The nanobody in this tutorial covers a mostly helical patch of a bacterial uridine/cytidine kinase, where exposed phenylalanines, prolines and a methionine form a nonpolar surface bordered by arginines.

Target sequence: MKLIGVAGGSGSGKTLFSNLLARRLPKATILSLDQYYLNRPDGVPNEKHDYDIPPAFDFRLYRQHFDDLRQGKPIRMPQFDWESGKRKRETVRIAPGNYLILEGLYILMHASLRGLLSYSFFLESPPDVAVVRRCLRDVREQGVTAEYSLNQYLTFVRPAYLGFVQPTKQFANLVIENGPNSRLDYFADRFLQQHPL

Starting nanobody: QVQLVETGGGLVQPGGSLRLSCTASGFTFSESMMYWVRQAPGKGLEWLSGIDGDGSFQSYARSVKGRFTISRDNAKNTLYLQMNSLQPDDTAVYFCVKEDDSEEPTEDGYYWGQGTQVTVSS

Structure prediction before any mutation:
Amino acid sequence: MKLIGVAGGSGSGKTLFSNLLARRLPKATILSLDQYYLNRPDGVPNEKHDYDIPPAFDFRLYRQHFDDLRQGKPIRMPQFDWESGKRKRETVRIAPGNYLILEGLYILMHASLRGLLSYSFFLESPPDVAVVRRCLRDVREQGVTAEYSLNQYLTFVRPAYLGFVQPTKQFANLVIENGPNSRLDYFADRFLQQHPL
Amino acid sequence: QVQLVETGGGLVQPGGSLRLSCTASGFTFSESMMYWVRQAPGKGLEWLSGIDGDGSFQSYARSVKGRFTISRDNAKNTLYLQMNSLQPDDTAVYFCVKEDDSEEPTEDGYYWGQGTQVTVSS
Repeated sequence: MKLIGVAGGSGSGKTLFSNLLARRLPKATILSLDQYYLNRPDGVPNEKHDYDIPPAFDFRLYRQHFDDLRQGKPIRMPQFDWESGKRKRETVRIAPGNYLILEGLYILMHASLRGLLSYSFFLESPPDVAVVRRCLRDVREQGVTAEYSLNQYLTFVRPAYLGFVQPTKQFANLVIENGPNSRLDYFADRFLQQHPL
Repeated sequence: QVQLVETGGGLVQPGGSLRLSCTASGFTFSESMMYWVRQAPGKGLEWLSGIDGDGSFQSYARSVKGRFTISRDNAKNTLYLQMNSLQPDDTAVYFCVKEDDSEEPTEDGYYWGQGTQVTVSS
């Protein structure tokens, strides 16, 4: 099994690119860090909780699950419910395959994880494009107001990106600049033609 | 048993400097992601800085970048935070924090020291 890392900030296109890779690789599965949030503490409203800093994530369980997959053991991937701020009761069974795509904000943060990756990408968008993409997605998919999404960006997302996520870009094998006119599907095709994973 | 002991806190004037130390035991220090976290009176936790086990990566919250420097001495099992240009808003209890990578899970995924008080006042 080969491990592929896909990192980047919110609104960078990392999830889209991970899906594009998975569709083009034989028996590839995505293990998204976005499903591995710790439960939001009781009494803390959703708008006051920082989902973007490292302590928001259950890195221990994430590490355990990809280690199990590397050893040929299936896992039950958690699912995070944004409305409740808690893990759902339902899980998703993930079987070992040929490729495992590790996708999320902090895939490149730990050296012990980085050292296991066969290849890694960091997706970066211009900040104005990233905030627009994030806001439109939040409104469409989560039913929040644009004002709420933009306030969350300024309060939590941007500070966490600049302080904790962006510095990990230095460890990526390839930084992809995903501008407003970029075609990630063409990039994925051209990359895999020249660099079979 | 994981133990984290912070020292070096105290009273300092605005613009001053302090160096915090955290002595670690009960785990393989050189393999653990470590953090400094602070809590000001009546405020929530603020995650300030992180450092990888071999020191190859450091990160800083925007509020402290350029003023604070995280470092580690793996031979001495000690984590450091050099704090320069201190301001009254830096007054807080400062905690040494270890990411839970052991087989003995904690409830919140981290091991915490007891904290050391830093007070910035004229």

Each chain is numbered sequentially, without an antibody numbering scheme. All structures and binding effects here are computed predictions, not experimental results.

Of the nanobody's three binding loops, CDR1 rests Met33 on target Met109 and His110. CDR2 sets Phe57 among target Met109, Pro167, Thr168 and Phe171, while Asp52 and Ser56 engage target Arg114. CDR3 brings Glu99 to target His110. This is the first working design.

## Variant 1: positions 33 and 59

What happens when binder Met33 goes to Arg and Ser59 to Gly?

Prediction: The modelled interface deteriorates sharply. Met33 lies against target Met109 and His110, and Ser59, in CDR2, against target Phe164. The variant cannot be placed reliably, so its contacts are unknown. Charge may suit the methionine's niche poorly, and glycine leaves no side chain for packing.

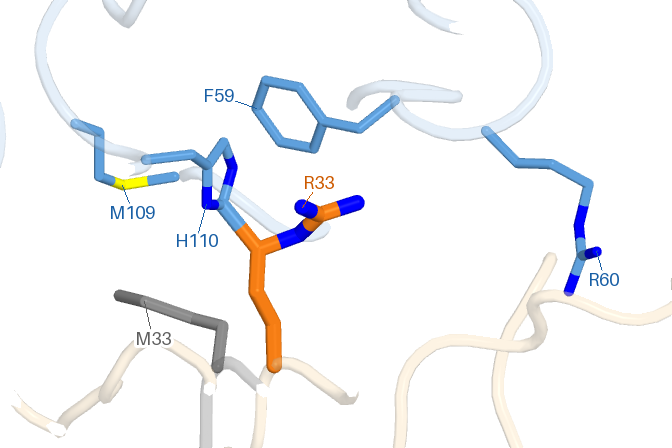
Met33 to Arg near target Met109 and His110, with the old side chain gray, the new one orange and target residues blue. In every panel, a dashed line is a polar contact in that particular model; the description keeps to bonds found in a majority of the models.

## Variant 2: positions 56 and 59

How does CDR2 respond to Ser56 to Gly with Ser59 to Asp?

Prediction: Predicted affinity falls steeply, and no dependable complex emerges. Glycine lacks the hydroxyl with which Ser56 can hydrogen-bond to target Arg114, while aspartate would put a charge beside target Phe164. Either could be costly.

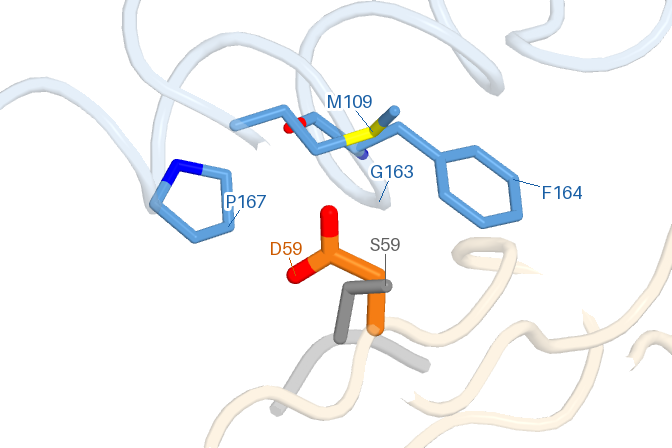
Ser59 to Asp, with target Gly163, Phe164 and Pro167.

## Variant 3: positions 99 and 108

In CDR3, what follows from Glu99 to Phe and Asp108 to Glu?

Prediction: The calculation strongly disfavors the pair. Glu99 touches target Phe59 and hydrogen-bonds to target His110, whereas Asp108 only grazes target Leu38. The new arrangement is uncertain, but phenylalanine's side chain cannot make that bond.

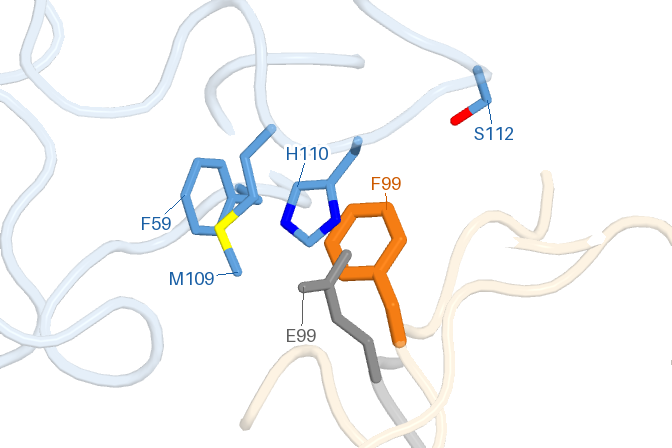
Glu99 to Phe, with target Phe59 and His110.

## Variant 4: positions 33 and 99

What about binder Met33 to Asn with Glu99 to Tyr?

Prediction: Predicted affinity decreases greatly. Both original residues meet target His110, and their replacements yield no trustworthy placement. A shorter, polar side chain and a bulky ring may fit that shared site badly.

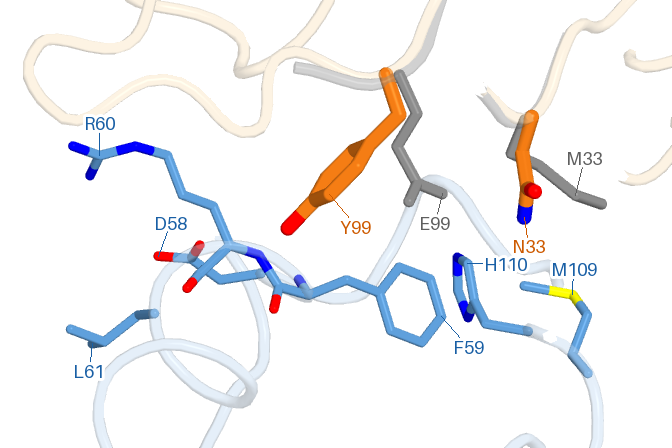
Met33 to Asn and Glu99 to Tyr, overlaid on the earlier pose near target Phe59, Met109 and His110.

## Variant 5: positions 33 and 52

How does the binder fare with Met33 to Tyr and Asp52 to Val?

Prediction: The modelled interface deteriorates severely, leaving the binding geometry unresolved. Valine cannot reproduce Asp52's salt bridge to target Arg114, and tyrosine may be too rigid for the space that flexible Met33 fills.

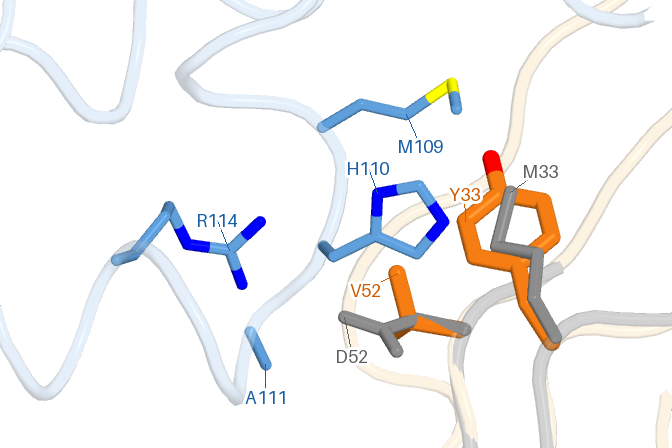
Met33 to Tyr and Asp52 to Val, overlaid on the earlier pose near target Met109, His110 and Arg114.

## Variant 6: positions 57 and 58

What do the CDR2 mutations Phe57 to Leu and Gln58 to Arg do?

Prediction: Predicted affinity rises greatly, and this becomes the working design. Leu57 keeps the ring's neighbors, target Met109, Pro167, Thr168 and Phe171, and binder Ser56 now reaches Phe171 too. Arg58 brushes target Pro167, where Gln58 has no lasting contact. The smaller leucine may let the loop settle closer, although the two mutations cannot be separated.

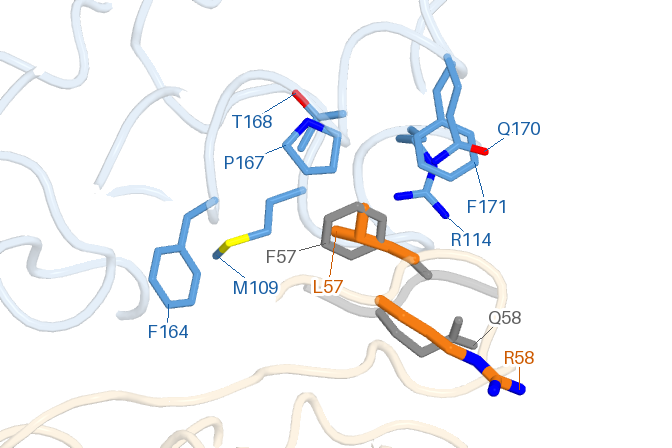
Phe57 to Leu and Gln58 to Arg, with target Met109, Pro167, Thr168 and Phe171.

## Variant 7: positions 57 and 103

What if binder Leu57 returns to Phe while Glu103, in CDR3, goes to Asp?

Prediction: Predicted affinity falls sharply. Position 57 keeps its partners, but binder Ser56 loses target Phe171. Contacts gained by binder Met33 with target His110, and binder Glu99 with target Phe59, evidently do not compensate. Neither residue at 103 steadily touches the target, which points toward Phe57 without proving it responsible.

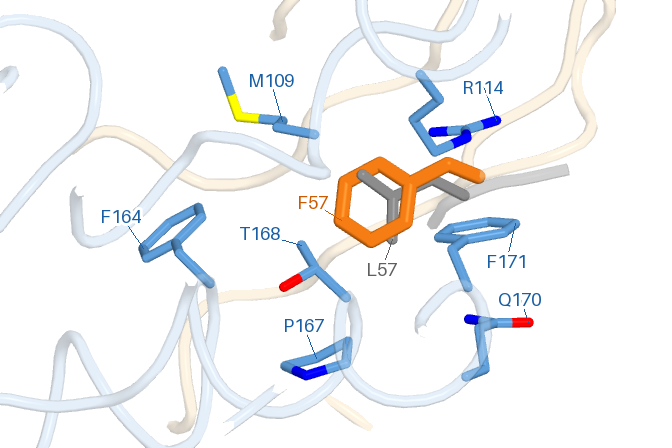
Leu57 to Phe, with target Met109, Pro167 and Phe171.

## Variant 8: positions 57 and 102

Which way do binder Leu57 to Val and Ser102 to Glu move the design?

Prediction: They are heavily disfavored by the calculation, which finds no convincing orientation. Valine may be too short to span target Met109 and Phe171. Ser102, in CDR3, skims target Arg60, but offering that arginine an acid does not rescue the variant.

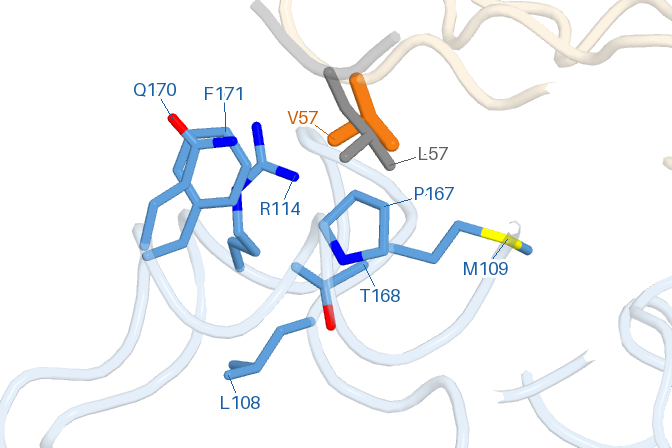
Leu57 to Val, with target Met109, Thr168 and Phe171.

## Variant 9: positions 35 and 59

What comes of binder Tyr35 to Leu with Ser59 to Asp?

Prediction: A large decrease in predicted affinity follows, with no reliable structure. Tyr35, in CDR1, rests on target Pro54, and leucine may replace that ring-to-ring contact poorly. Aspartate would again bring charge to target Phe164.

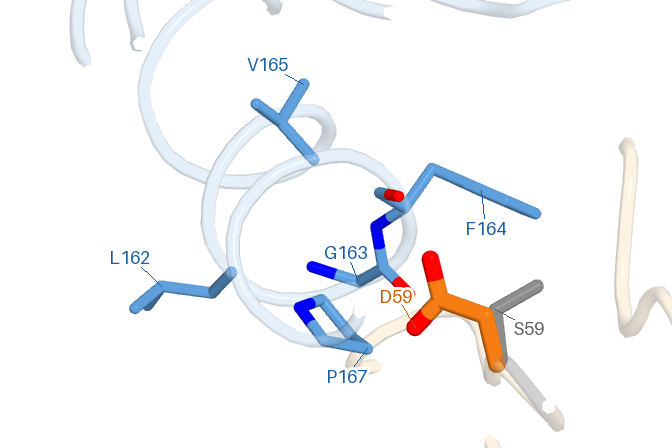
Ser59 to Asp, overlaid on the earlier pose near target Gly163, Phe164 and Pro167.

## Variant 10: positions 34 and 57

How does binder Leu57 to Phe behave alongside Met34 to Leu?

Prediction: Predicted affinity decreases. Position 34, in CDR1, has no consistent target partner either way. Phe57 occupies leucine's site and binder Met33 gains target His110, but binder Ser56 again parts from target Phe171. The repetition suggests that leucine seats this loop better than phenylalanine.

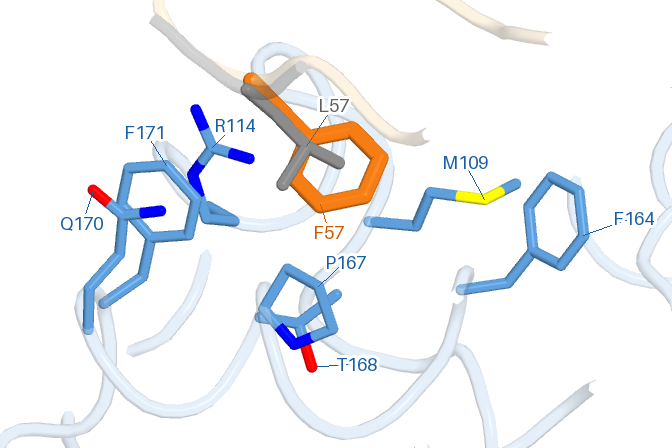
Leu57 to Phe, with target Met109, Thr168 and Phe171.

## Variant 11: positions 54 and 105

What is the effect of Asp54 to Gly in CDR2 and Pro105 to Leu in CDR3?

Prediction: The modelled interface deteriorates greatly. Asp54 only just reaches target Ala111, while Pro105 leans on target Arg60. The new contacts cannot be read, but adding glycine and removing proline could loosen both loops.

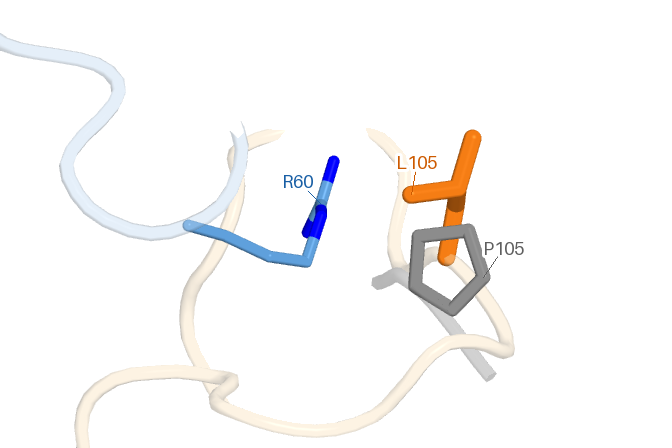
Pro105 to Leu, with target Arg60.

## Variant 12: positions 57 and 108

What happens with binder Leu57 to Trp and Asp108 to Trp?

Prediction: Predicted affinity falls a long way, and the nanobody's position becomes uncertain. Tryptophan may overfill leucine's site beside target Met109 and Phe171, and the second adds bulk near target Leu38.

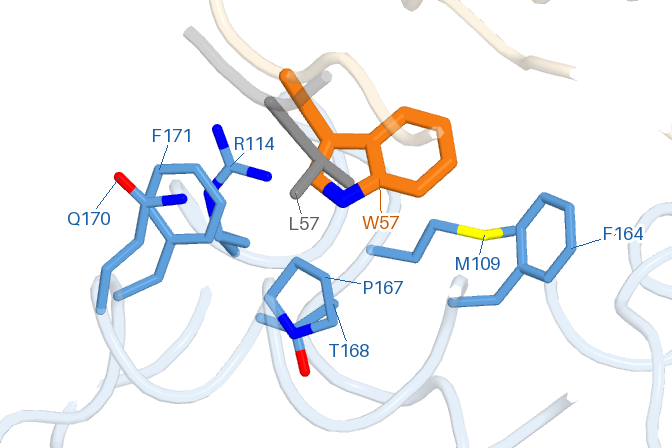
Leu57 to Trp, with target Met109, Pro167 and Phe171.

## Variant 13: positions 57 and 105

Where do binder Leu57 to Glu and Pro105 to Tyr lead?

Prediction: The variant is strongly disfavored by the calculation and has no well-defined fit. Glutamate would probably bury a charge in leucine's largely nonpolar site, while tyrosine replaces the rigid proline that meets target Arg60.

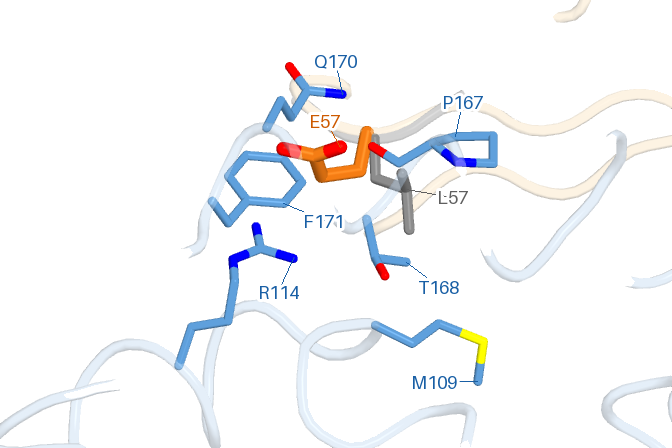
Leu57 to Glu, overlaid on the earlier pose near target Met109, Pro167 and Phe171.

## Variant 14: positions 57 and 108

What about binder Leu57 to Tyr with Asp108 to Thr?

Prediction: The modelled interface improves greatly, and both mutations join Arg58 in the working design. Tyr57 gives up target Pro167, retains Met109, Thr168 and Phe171, and hydrogen-bonds to the backbone of target Phe164. Its hydroxyl plausibly anchors the ring as phenylalanine cannot. Binder Met33 also gains target His110, and binder Glu99 target Phe59. Thr108, like aspartate, merely brushes target Leu38, but may still contribute.

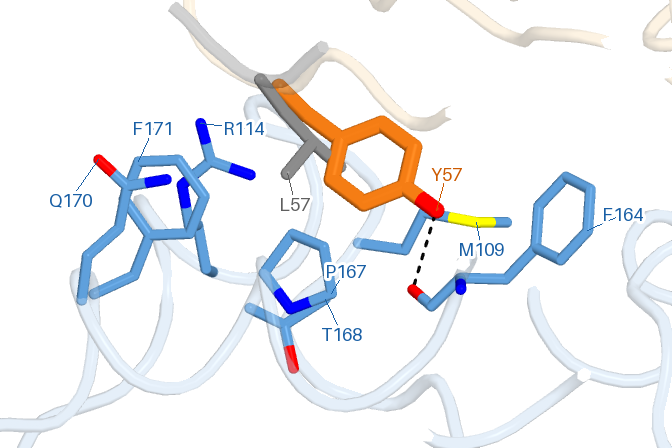
Leu57 to Tyr, with target Met109, Phe164, Thr168 and Phe171.

## Variant 15: positions 54 and 56

How does CDR2 take Asp54 to Glu and Ser56 to Glu?

Prediction: Predicted affinity is essentially unchanged, so the working design stays. Glu56 turns serine's hydrogen bond with target Arg114 into a salt bridge and still meets target Phe171. Glu54 loses a faint contact with target Ala111. The cost of drawing a charge out of water may offset the new pairing.

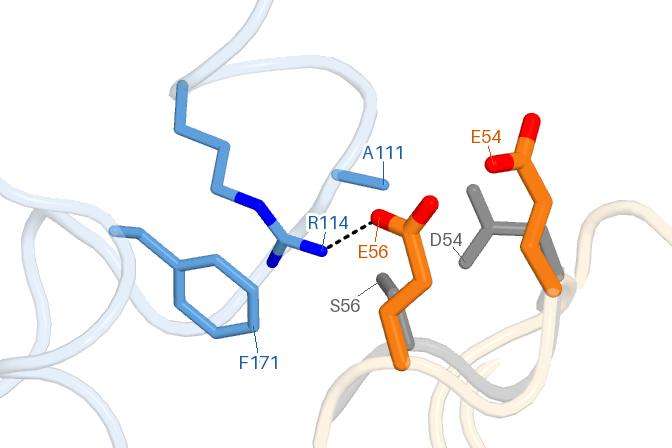
Asp54 to Glu and Ser56 to Glu, with target Ala111, Arg114 and Phe171.

## Variant 16: positions 56 and 57

What follows from binder Ser56 to Gln and Tyr57 to Pro?

Prediction: Predicted affinity decreases steeply, and no credible complex remains. Proline cannot supply tyrosine's bond to target Phe164 and may bend CDR2. Glutamine may also disturb serine's contacts with target Arg114 and Phe171.

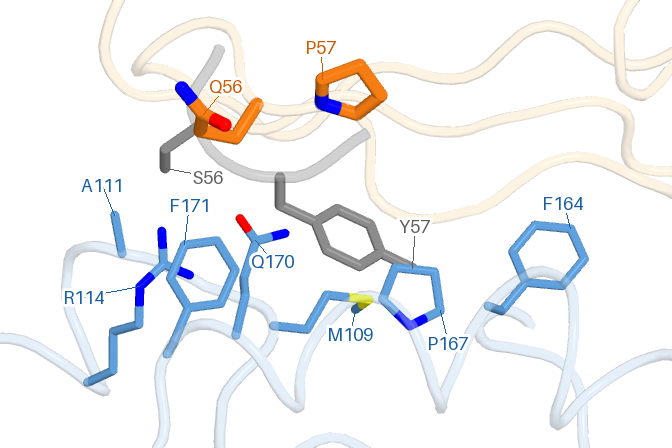
Ser56 to Gln and Tyr57 to Pro, overlaid on the earlier pose near target Arg114, Phe164 and Phe171.

## Variant 17: positions 35 and 58

What do binder Tyr35 to Lys and Arg58 to Lys bring?

Prediction: The calculation disfavors them by a wide margin, without settling on an arrangement. Lys35 would put a charge where an aromatic ring covers target Pro54. That seems more disruptive than exchanging positive residues at the edge of target Pro167, though neither is tested alone.

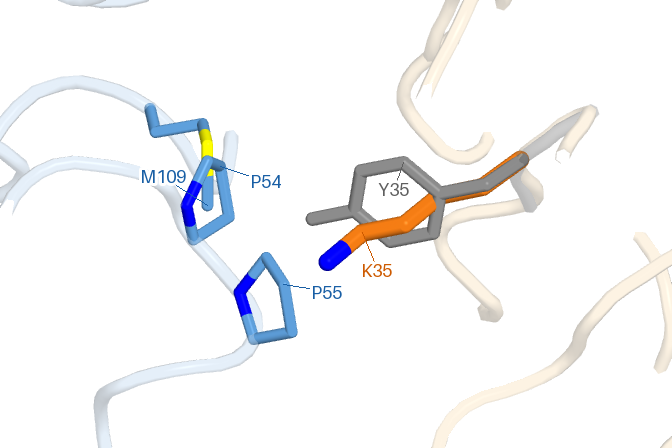
Tyr35 to Lys, overlaid on the earlier pose near target Pro54, Pro55 and Met109.

## What the target asks of a binder

Variant 14 is the best design overall. It carries Phe57 to Tyr, Gln58 to Arg and Asp108 to Thr, with a confidently modelled interface and predicted affinity far above the start.

Final nanobody: QVQLVETGGGLVQPGGSLRLSCTASGFTFSESMMYWVRQAPGKGLEWLSGIDGDGSYRSYARSVKGRFTISRDNAKNTLYLQMNSLQPDDTAVYFCVKEDDSEEPTETGYYWGQGTQVTVSS

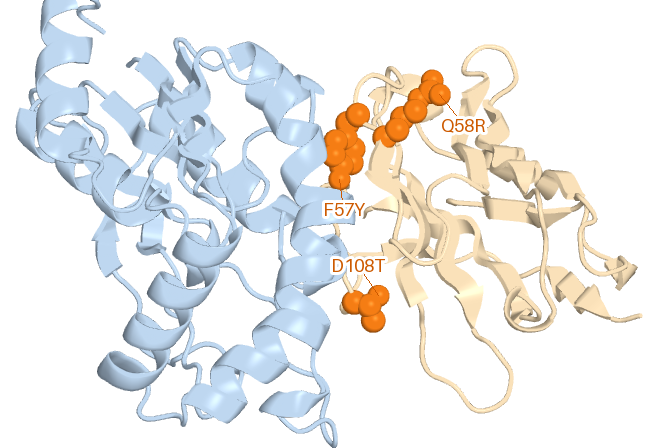
The final complex, with the target pale blue, the binder pale orange and side chains that differ from the start as orange spheres.

The predictions favor a residue at binder position 57 that fits among target Met109, Thr168 and Phe171. Leucine serves, and the best design has tyrosine, which also bonds to the target backbone. Variants with phenylalanine there fare worse than those two designs, as do those with valine, tryptophan, glutamate or proline.

Around this site, the favored designs keep acidic Asp52 and polar Ser56 for target Arg114, with glutamate at 56 apparently tolerated. They also keep flexible, nonpolar Met33 and hydrogen-bonding Glu99 at target His110, small, neutral Ser59 at target Phe164, and Pro105 at target Arg60. The binder's aromatic Tyr35, Trp47 and Tyr110 cover target Ile53 to Pro55.

The predictions argue against charge on the nonpolar patches, rings at binder position 99 and glycine substitutions in CDR2. Because every variant pairs two mutations, these preferences for individual positions remain inferences.